Student: The starting design is a 90-residue minibinder against 4-carboxymuconolactone decarboxylase from Streptomyces.

Target: MSTHPTTEPGSAPDRAGPGDHAGPAAGTGRSDRGSDQGSDWSADWSALTRDIVFDRIWSRPGLTTRERRLVTVALLAASGEEPAARFHLRAGLDEGIDADDFYELVAHTAVYAGWATGGRGIGWLRSVVAGSEVDR

Starting design: NPSFEEILKMPSEEKKKLLHKYVEEAAERKKPAQEMDYALSQFTDAMKNPEMEKLYNKYRKYIRKGDKEKAIKALDKMIEIIEKYLKEQQ

A model of the two together, with the target as the first chain:
């Protein structure tokens, strides 16, 4: 069993940057860990995710945040990466993407990635929507 | 700057000060820092703890509202729960 569930957002590496880890707000460089010396690969992976995925790729102007959410959710649903998909579903809903738009996205993804895959994605979306209403 | 997981390993006073700074900056932008938010999301899903999920919902809400104090309060409670969880894994 892993000691840090947050470090396994997508088991299959997505070469276009797994939209997996949340990064600190500042677009600063990699943290200095000189005194640690050890290879804490989980923490190192988190820092790489912040530095490359969130601070560099997601900050590029060519696609909007909405477009990046939609593409990312489609890819994660197609690859079966539930924890990462749930993060992006939550973030997208918080940012104003309608749940209906995510349903359309997942249904469309199912046509090309398999109907059972889409069914799981619909379940994830329902779960995220239900969970987000806990403190209405 | 360190990642969320690197921060969790810091001494308590330094950890709290740095996390609070990051949360204040996020609340000021009204947008979560993505790596930290992703990490909190992953812990929330792995733990399957209703209290943690409720706190995480409040945290995201207060960040979007720009409410620094309430976002920090939710975060502090989440960190306590995460630390207990991590200790039990070892």
């Amino acid at each position: 069993m892993s000691t840090h569930p947050t470090t396994e957002p997508g088991s299959a590496p997505d070469r276009a940057g797994p939209g997996d880890h949340a990064g600190p707000a500042a677009g600063t460089g990699r943290s200095d860990r000189g005194s640690d010396q050890g290879s804490d690969w989980s923490a190192d992976w988190s820092a790489l995710t912040r530095d490359i995925v969130f601070d560099r790729i997601w900050s590029r102007p060519g696609l909007t945040t909405r477009e990046r959410r939609l593409v990312t959710v489609a890819l994660l649903a197609a690859s079966g990466e539930e924890p990462a998909a749930r993060f992006h579903l939550r973030a997208g809903l918080d940012e104003g993407i309608d749940a209906d738009d995510f349903y359309e996205l997942v249904a469309h993804t199912a046509v090309y990635a398999g109907w059972a895959t889409g069914g799981r994605g619909i379940g994830w979306l329902r779960s995220v929507v239900a969970g987000s209403e806990v403190d209405r | 700057n360190p990642s969320f997981e690197e921060i969790l390993k810091m001494p308590s006073e330094e950890k709290k000060k740095l996390l609070h700074k990051y949360v204040e900056e996020a609340a000021e932008r009204k947008k979560p820092a993505q790596e930290m938010d992703y990490a909190l999301s992953q812990f929330t899903d792995a733990m399957k703890n209703p209290e943690m999920e409720k706190l995480y919902n409040k945290y995201r809400k207060y960040i979007r509202k720009g409410d620094k104090e309430k976002a920090i309060k939710a975060l502090d409670k989440m960190i306590e729960i995460i630390e207990k969880y991590l200790k039990e894994q070892q």

How does it sit?

Tutor: Binder helix 3 lies across target F54, P83, A84 and F87, with its D45 forming salt bridges to target R86 and R90. From helix 4, R60 and R64 pair with target D94, while the binder's N-terminus meets the target's helical stretch from S42 to R50. Structures and outcomes are computed, not measured, with each effect reflecting how a predicted interface is rated. Substitutions go into the template, meaning the best design so far.

Student: What do S3A and E5Y do?

Tutor: This design scores above the start and becomes the template. In the N-terminal loop, A3 keeps serine's contacts with target S46 and A47 and adds R50. On helix 1, Y5 trades glutamate's hydrogen bond to target S42 for broader packing and a backbone hydrogen bond to target S46. The binder shifts, and its E35 reaches target S46 and F54. A closer fit along that stretch may explain the gain, though neither substitution can be credited alone.

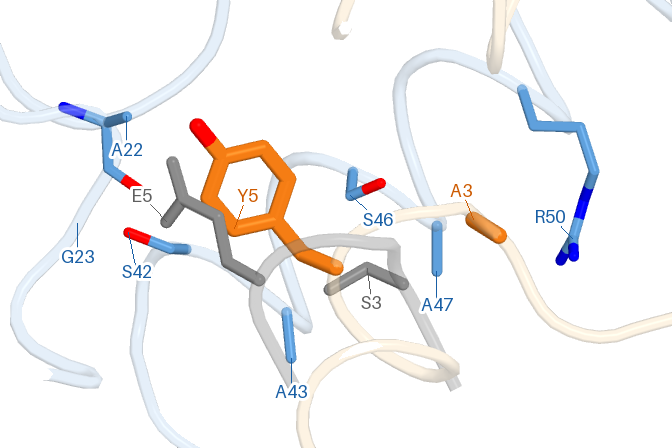
S3A and E5Y near target S42, S46 and R50, with old side chains gray, new ones orange and target residues blue. These views use one predicted model apiece and draw its polar contacts as dashes; the text goes by what most predictions agree on, which may be fewer bonds.

Student: And A3L with K54N?

Tutor: It scores far below the template. L3 loses alanine's contact with target R50, and binder Y5 comes away from target S42 and S46. On helix 4, N54 rests against target V134, which lysine only grazes. Leucine may be too bulky at position 3.

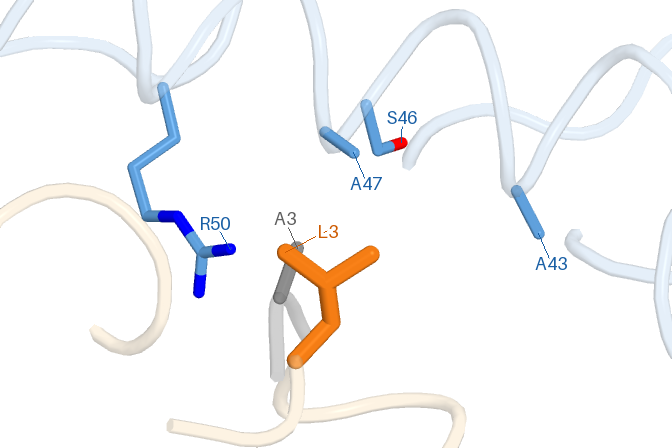
A3L beside target S46, A47 and R50.

Student: How about D37N, Q42M and Q89E?

Tutor: Together they score far below the template. Beforehand, binder D37 lies against target F87, binder Q42 brushes target P83 and A84, and Q89 on helix 5 grazes target H21. The variant cannot be placed reliably, so no new contacts explain the drop.

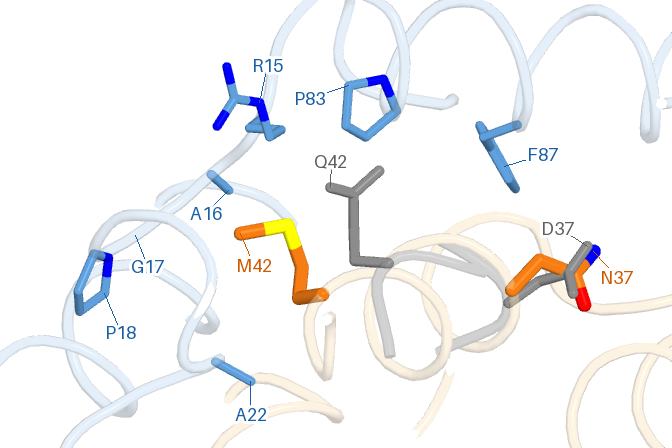
D37N and Q42M laid onto the template's pose, near target P83 and F87.

Student: What happens with D37M, K58A and R60Q?

Tutor: That design scores far below, with no dependable placement. In the template, D37 touches target F87, K58's backbone bonds to target D135, and R60 forms a salt bridge to target D94. Glutamine lacks the charge for that bridge, which is one possible cause.

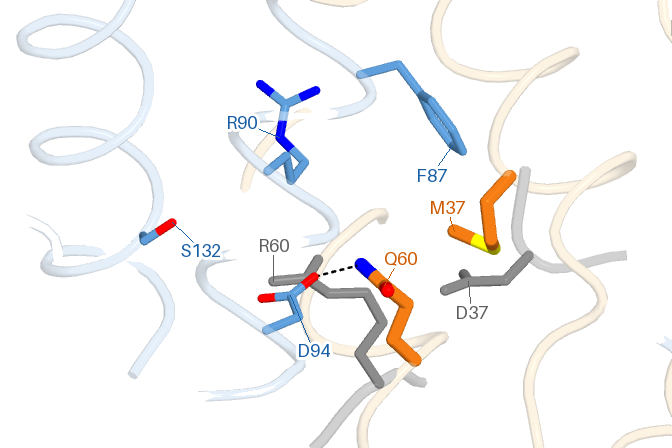
D37M and R60Q with target F87, R90 and D94.

Student: And F4R, Y5F and N57G?

Tutor: These score far below the template. There, binder F4 and Y5 make backbone hydrogen bonds to target S46, and binder N57 bonds to the backbone of target G131. Glycine removes that side chain and may loosen helix 4, but the new arrangement is too uncertain to tell.

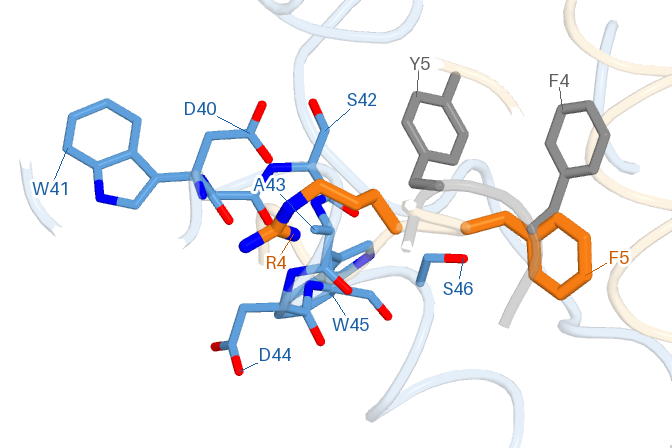
F4R and Y5F laid onto the template's pose, near target S42, A43 and S46.

Student: What about two tyrosines, K9Y and R60Y?

Tutor: The pair scores far below. Binder K9, on helix 1, touches target S31, while binder R60 lies against target R90 and pairs with D94. Neither tyrosine's position is trustworthy. Losing the salt bridge might outweigh any relief of repulsion between the arginines.

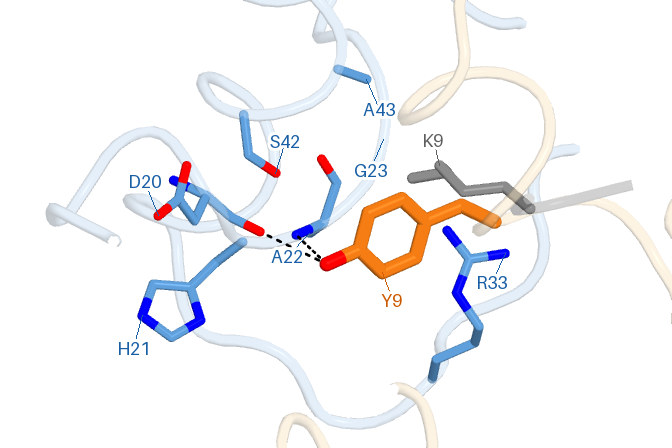
K9Y near target H21, R33 and S42.

Student: How do K58S and L86V fare?

Tutor: They score far below the template, and the placement is unresolved. Binder K58 bonds to target D135 through its backbone, which serine also has, and L86 on helix 5 touches target A26. These contacts offer no clear explanation.

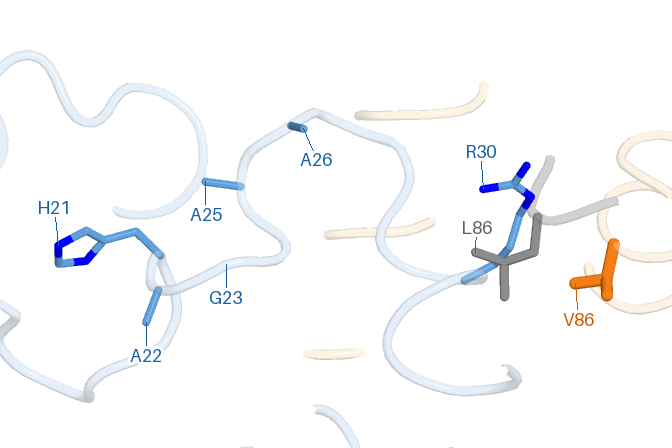
L86V near target A25, A26 and R30.

Student: What of E6Q with D37E?

Tutor: This scores far below as well. On helix 1, Q6 keeps glutamate's contact with target A43, but the longer binder E37 only skims target F87. The binder shifts, losing A3's contact with target R50 and K58's bond to target D135. Even conservative substitutions can apparently disturb distant contacts.

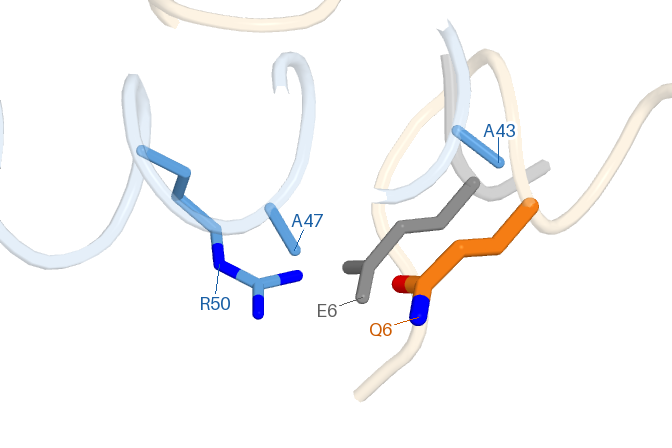
E6Q beside target A43, A47 and R50.

Student: And E6D with K54L?

Tutor: The result scores far below the template. The shorter D6 hardly reaches target A43, and L54, like lysine, only grazes target V134. Binder A3 again loses target R50, and binder K58 its bond to target D135. Reach may matter at position 6, though the glutamine design keeps it and also drops.

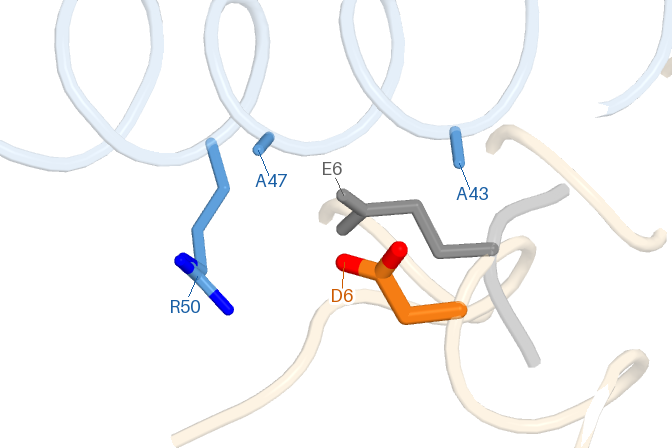
E6D beside target A43, A47 and R50.

Student: Where do R60W and Q89R land?

Tutor: They score far below the template, without a credible placement. Binder Q89 scarcely meets target H21, whereas binder R60 pairs with target D94. Like glutamine and tyrosine, tryptophan cannot make that salt bridge, so the lost charge is a plausible cause.

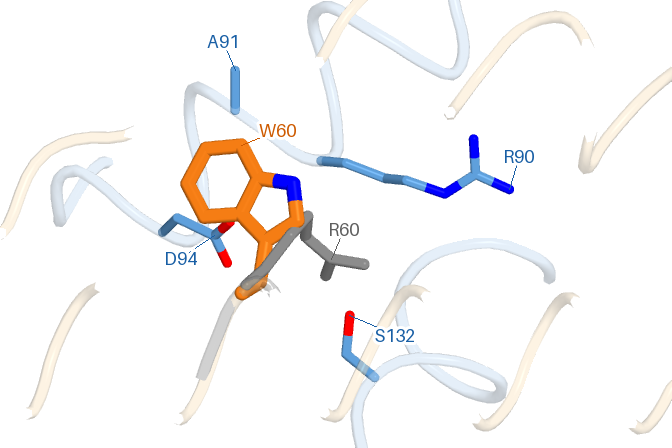
R60W laid onto the template's pose, near target R90 and D94.

Student: What do N1W and D45W give?

Tutor: A design that scores below the template. W1, at the binder's N-terminus, retains the backbone hydrogen bond to target R50. W45 spreads over target E82, P83 and R86 but gives up aspartate's salt bridges to R86 and R90, and helix 4 loses its hydrogen bonds to target G131 and D135. Extra packing seems a poor exchange for charge pairing here.

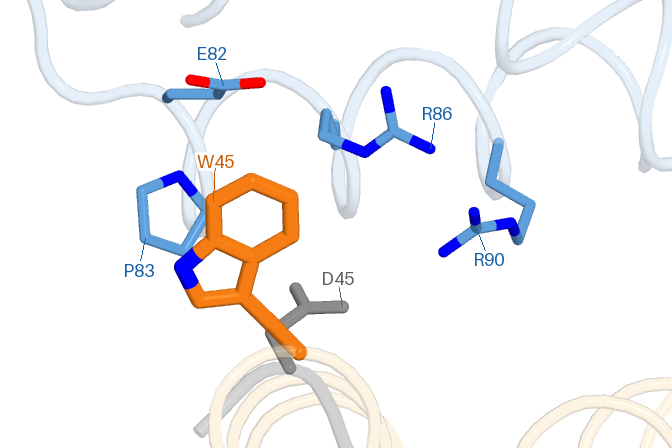
D45W among target E82, P83, R86 and R90.

Student: Suppose E6D comes with K9N?

Tutor: Then it scores far below the template. Binder E6 and K9 touch target A43 and S31 respectively, while their shorter replacements have no reliable placement. E6D recurs in a large drop, which is suggestive, but it is never isolated.

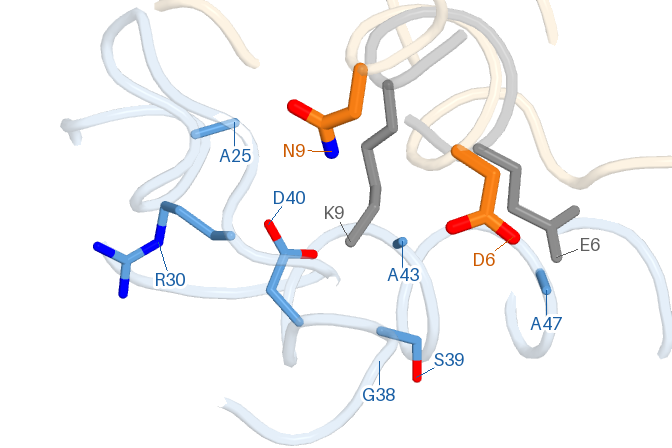
E6D and K9N laid onto the template's pose, near target S39, D40 and A43.

Student: What about Q34M, K58E and L86Y?

Tutor: This design scores below. On helix 3, M34 keeps target F54 and adds W58, but loses glutamine's hydrogen bond to target R69. E58 loses the bond to target D135, perhaps through repulsion, while Y86 touches target A26 as leucine does. The N-terminus also loses contacts with target S46 and R50.

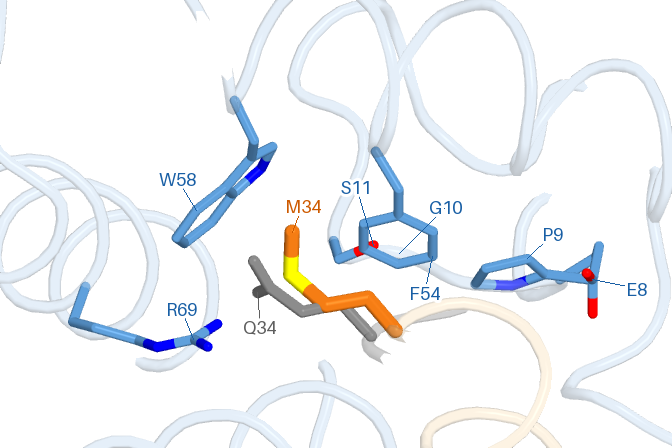
Q34M near target F54, W58 and R69.

Student: And A33D with D37N?

Tutor: The pair scores above the template and is carried forward. In the loop before helix 3, alanine has no lasting contact, but D33 forms a salt bridge with target R50. N37 touches target F87 more lightly than aspartate. As the binder shifts, its E35 pairs with target R50, its E53 pairs with target R90, and its T44 meets target P83, though N1 and S41 lose hydrogen bonds and D45 some packing. Added negative charge around target R50 is a likely reason for the gain.

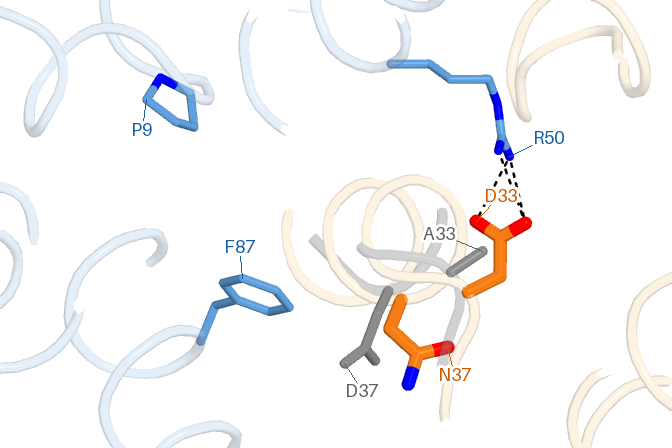
A33D and D37N with target R50 and F87.

Student: How do Q42I and Q89E do?

Tutor: They score far below the new template. Binder Q42 now touches target P24 and P83 and bonds to P83's backbone, which isoleucine's side chain cannot do. Binder Q89 has no persistent contact. The variant's position is uncertain, leaving the cause open.

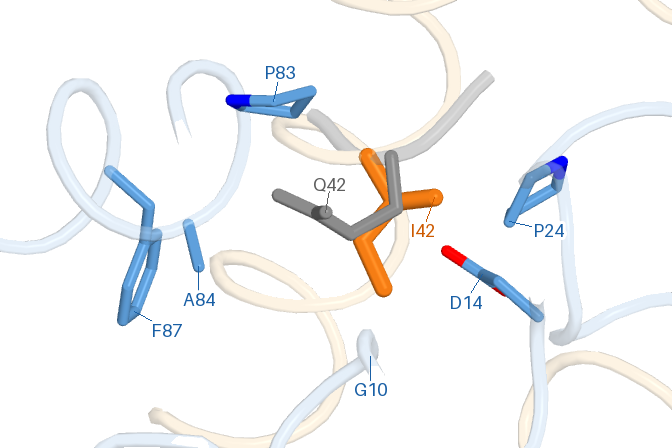
Q42I laid onto the template's pose, near target P24, P83 and A84.

Student: What about K9N, Q42I and A46E?

Tutor: This design scores above the template and replaces it. N9 swaps lysine's salt bridge with target D40 for a hydrogen bond to S39. I42 rests on target P83 without glutamine's hydrogen bond, and E46 on helix 3, like alanine, has no steady partner. Binder N37, S41 and D45 regain contacts with target F87, R90 and R86 respectively, while T44 and E53 lose their recent ones. Helix 3 may be seated better. K9N and Q42I each also appear in a large drop, so context seems to matter.

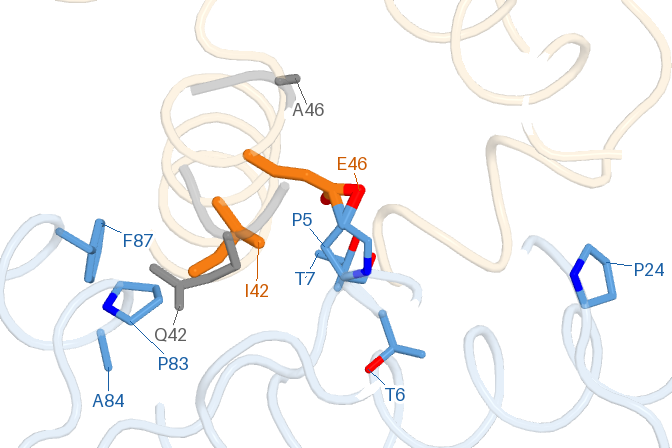
Q42I and A46E near target P83, A84 and F87.

Student: And P2D, D33P and D45Q?

Tutor: Those score far below, with no reliable arrangement. In the template, the backbone of binder P2, in the N-terminal loop, bonds to target R50. Binder D33 pairs with that arginine, and D45 with target R86 and R90. Removing both acids probably costs too much charge pairing.

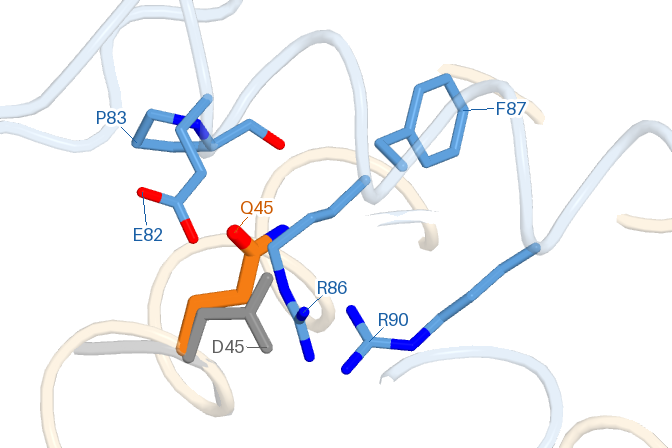
D45Q laid onto the template's pose, near target R86 and R90.

Student: What comes of A3S, Q34M and P50K?

Tutor: The design scores below the template. S3 gains a hydrogen bond to target S46 but loses R50. M34 again trades the bond to target R69 for packing against W58, and position 50 on binder helix 4 has no stable contact either way. Binder Y5 and N9 lose their hydrogen bonds, so a looser N-terminus may contribute.

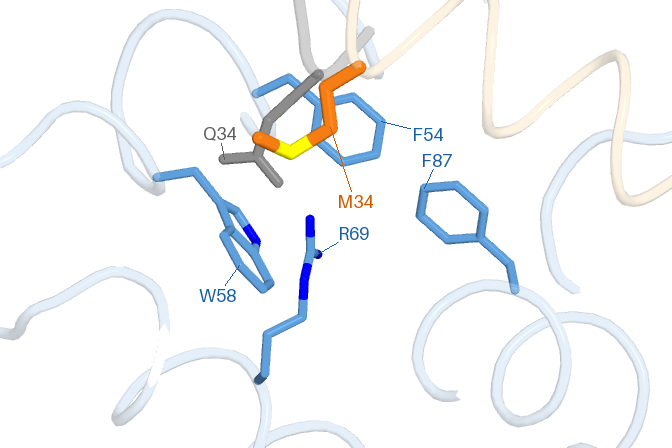
Q34M among target F54, W58 and R69.

Student: Which design is best overall?

Tutor: The one carrying S3A, E5Y, K9N, A33D, D37N, Q42I and A46E. It scores far above the start, with a confidently predicted interface.

Final design: NPAFYEILNMPSEEKKKLLHKYVEEAAERKKPDQEMNYALSIFTDEMKNPEMEKLYNKYRKYIRKGDKEKAIKALDKMIEIIEKYLKEQQ

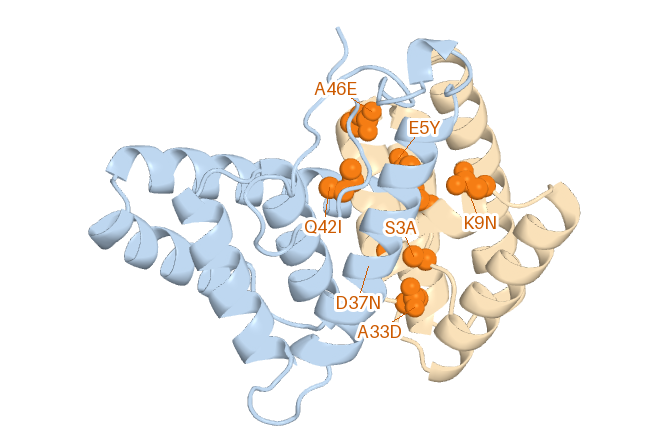
The final complex, with the target pale blue, the binder pale orange and side chains that differ from the start as orange spheres.

Student: So what does this target want from a binder?

Tutor: The predictions favor matched charges around a hydrophobic patch. Binder D33 and E35 supply acids for target R50, D45 does so for target R86 and R90, and binder R60 and R64 answer target D94. Between them, aromatic Y38 covers target F54, A84 and F87, I42 rests on target P83, and polar Q34 and S41 bond to target R69 and R90. At the N-terminus, small A3, aromatic Y5 and E6 fit along target S42 to R50.

They disfavor removing the charges at binder positions 45 and 60, bulk at 3, a shorter acid at 6, and methionine in place of the hydrogen bond at 34. Each of these is an inference, since every substitution comes with others.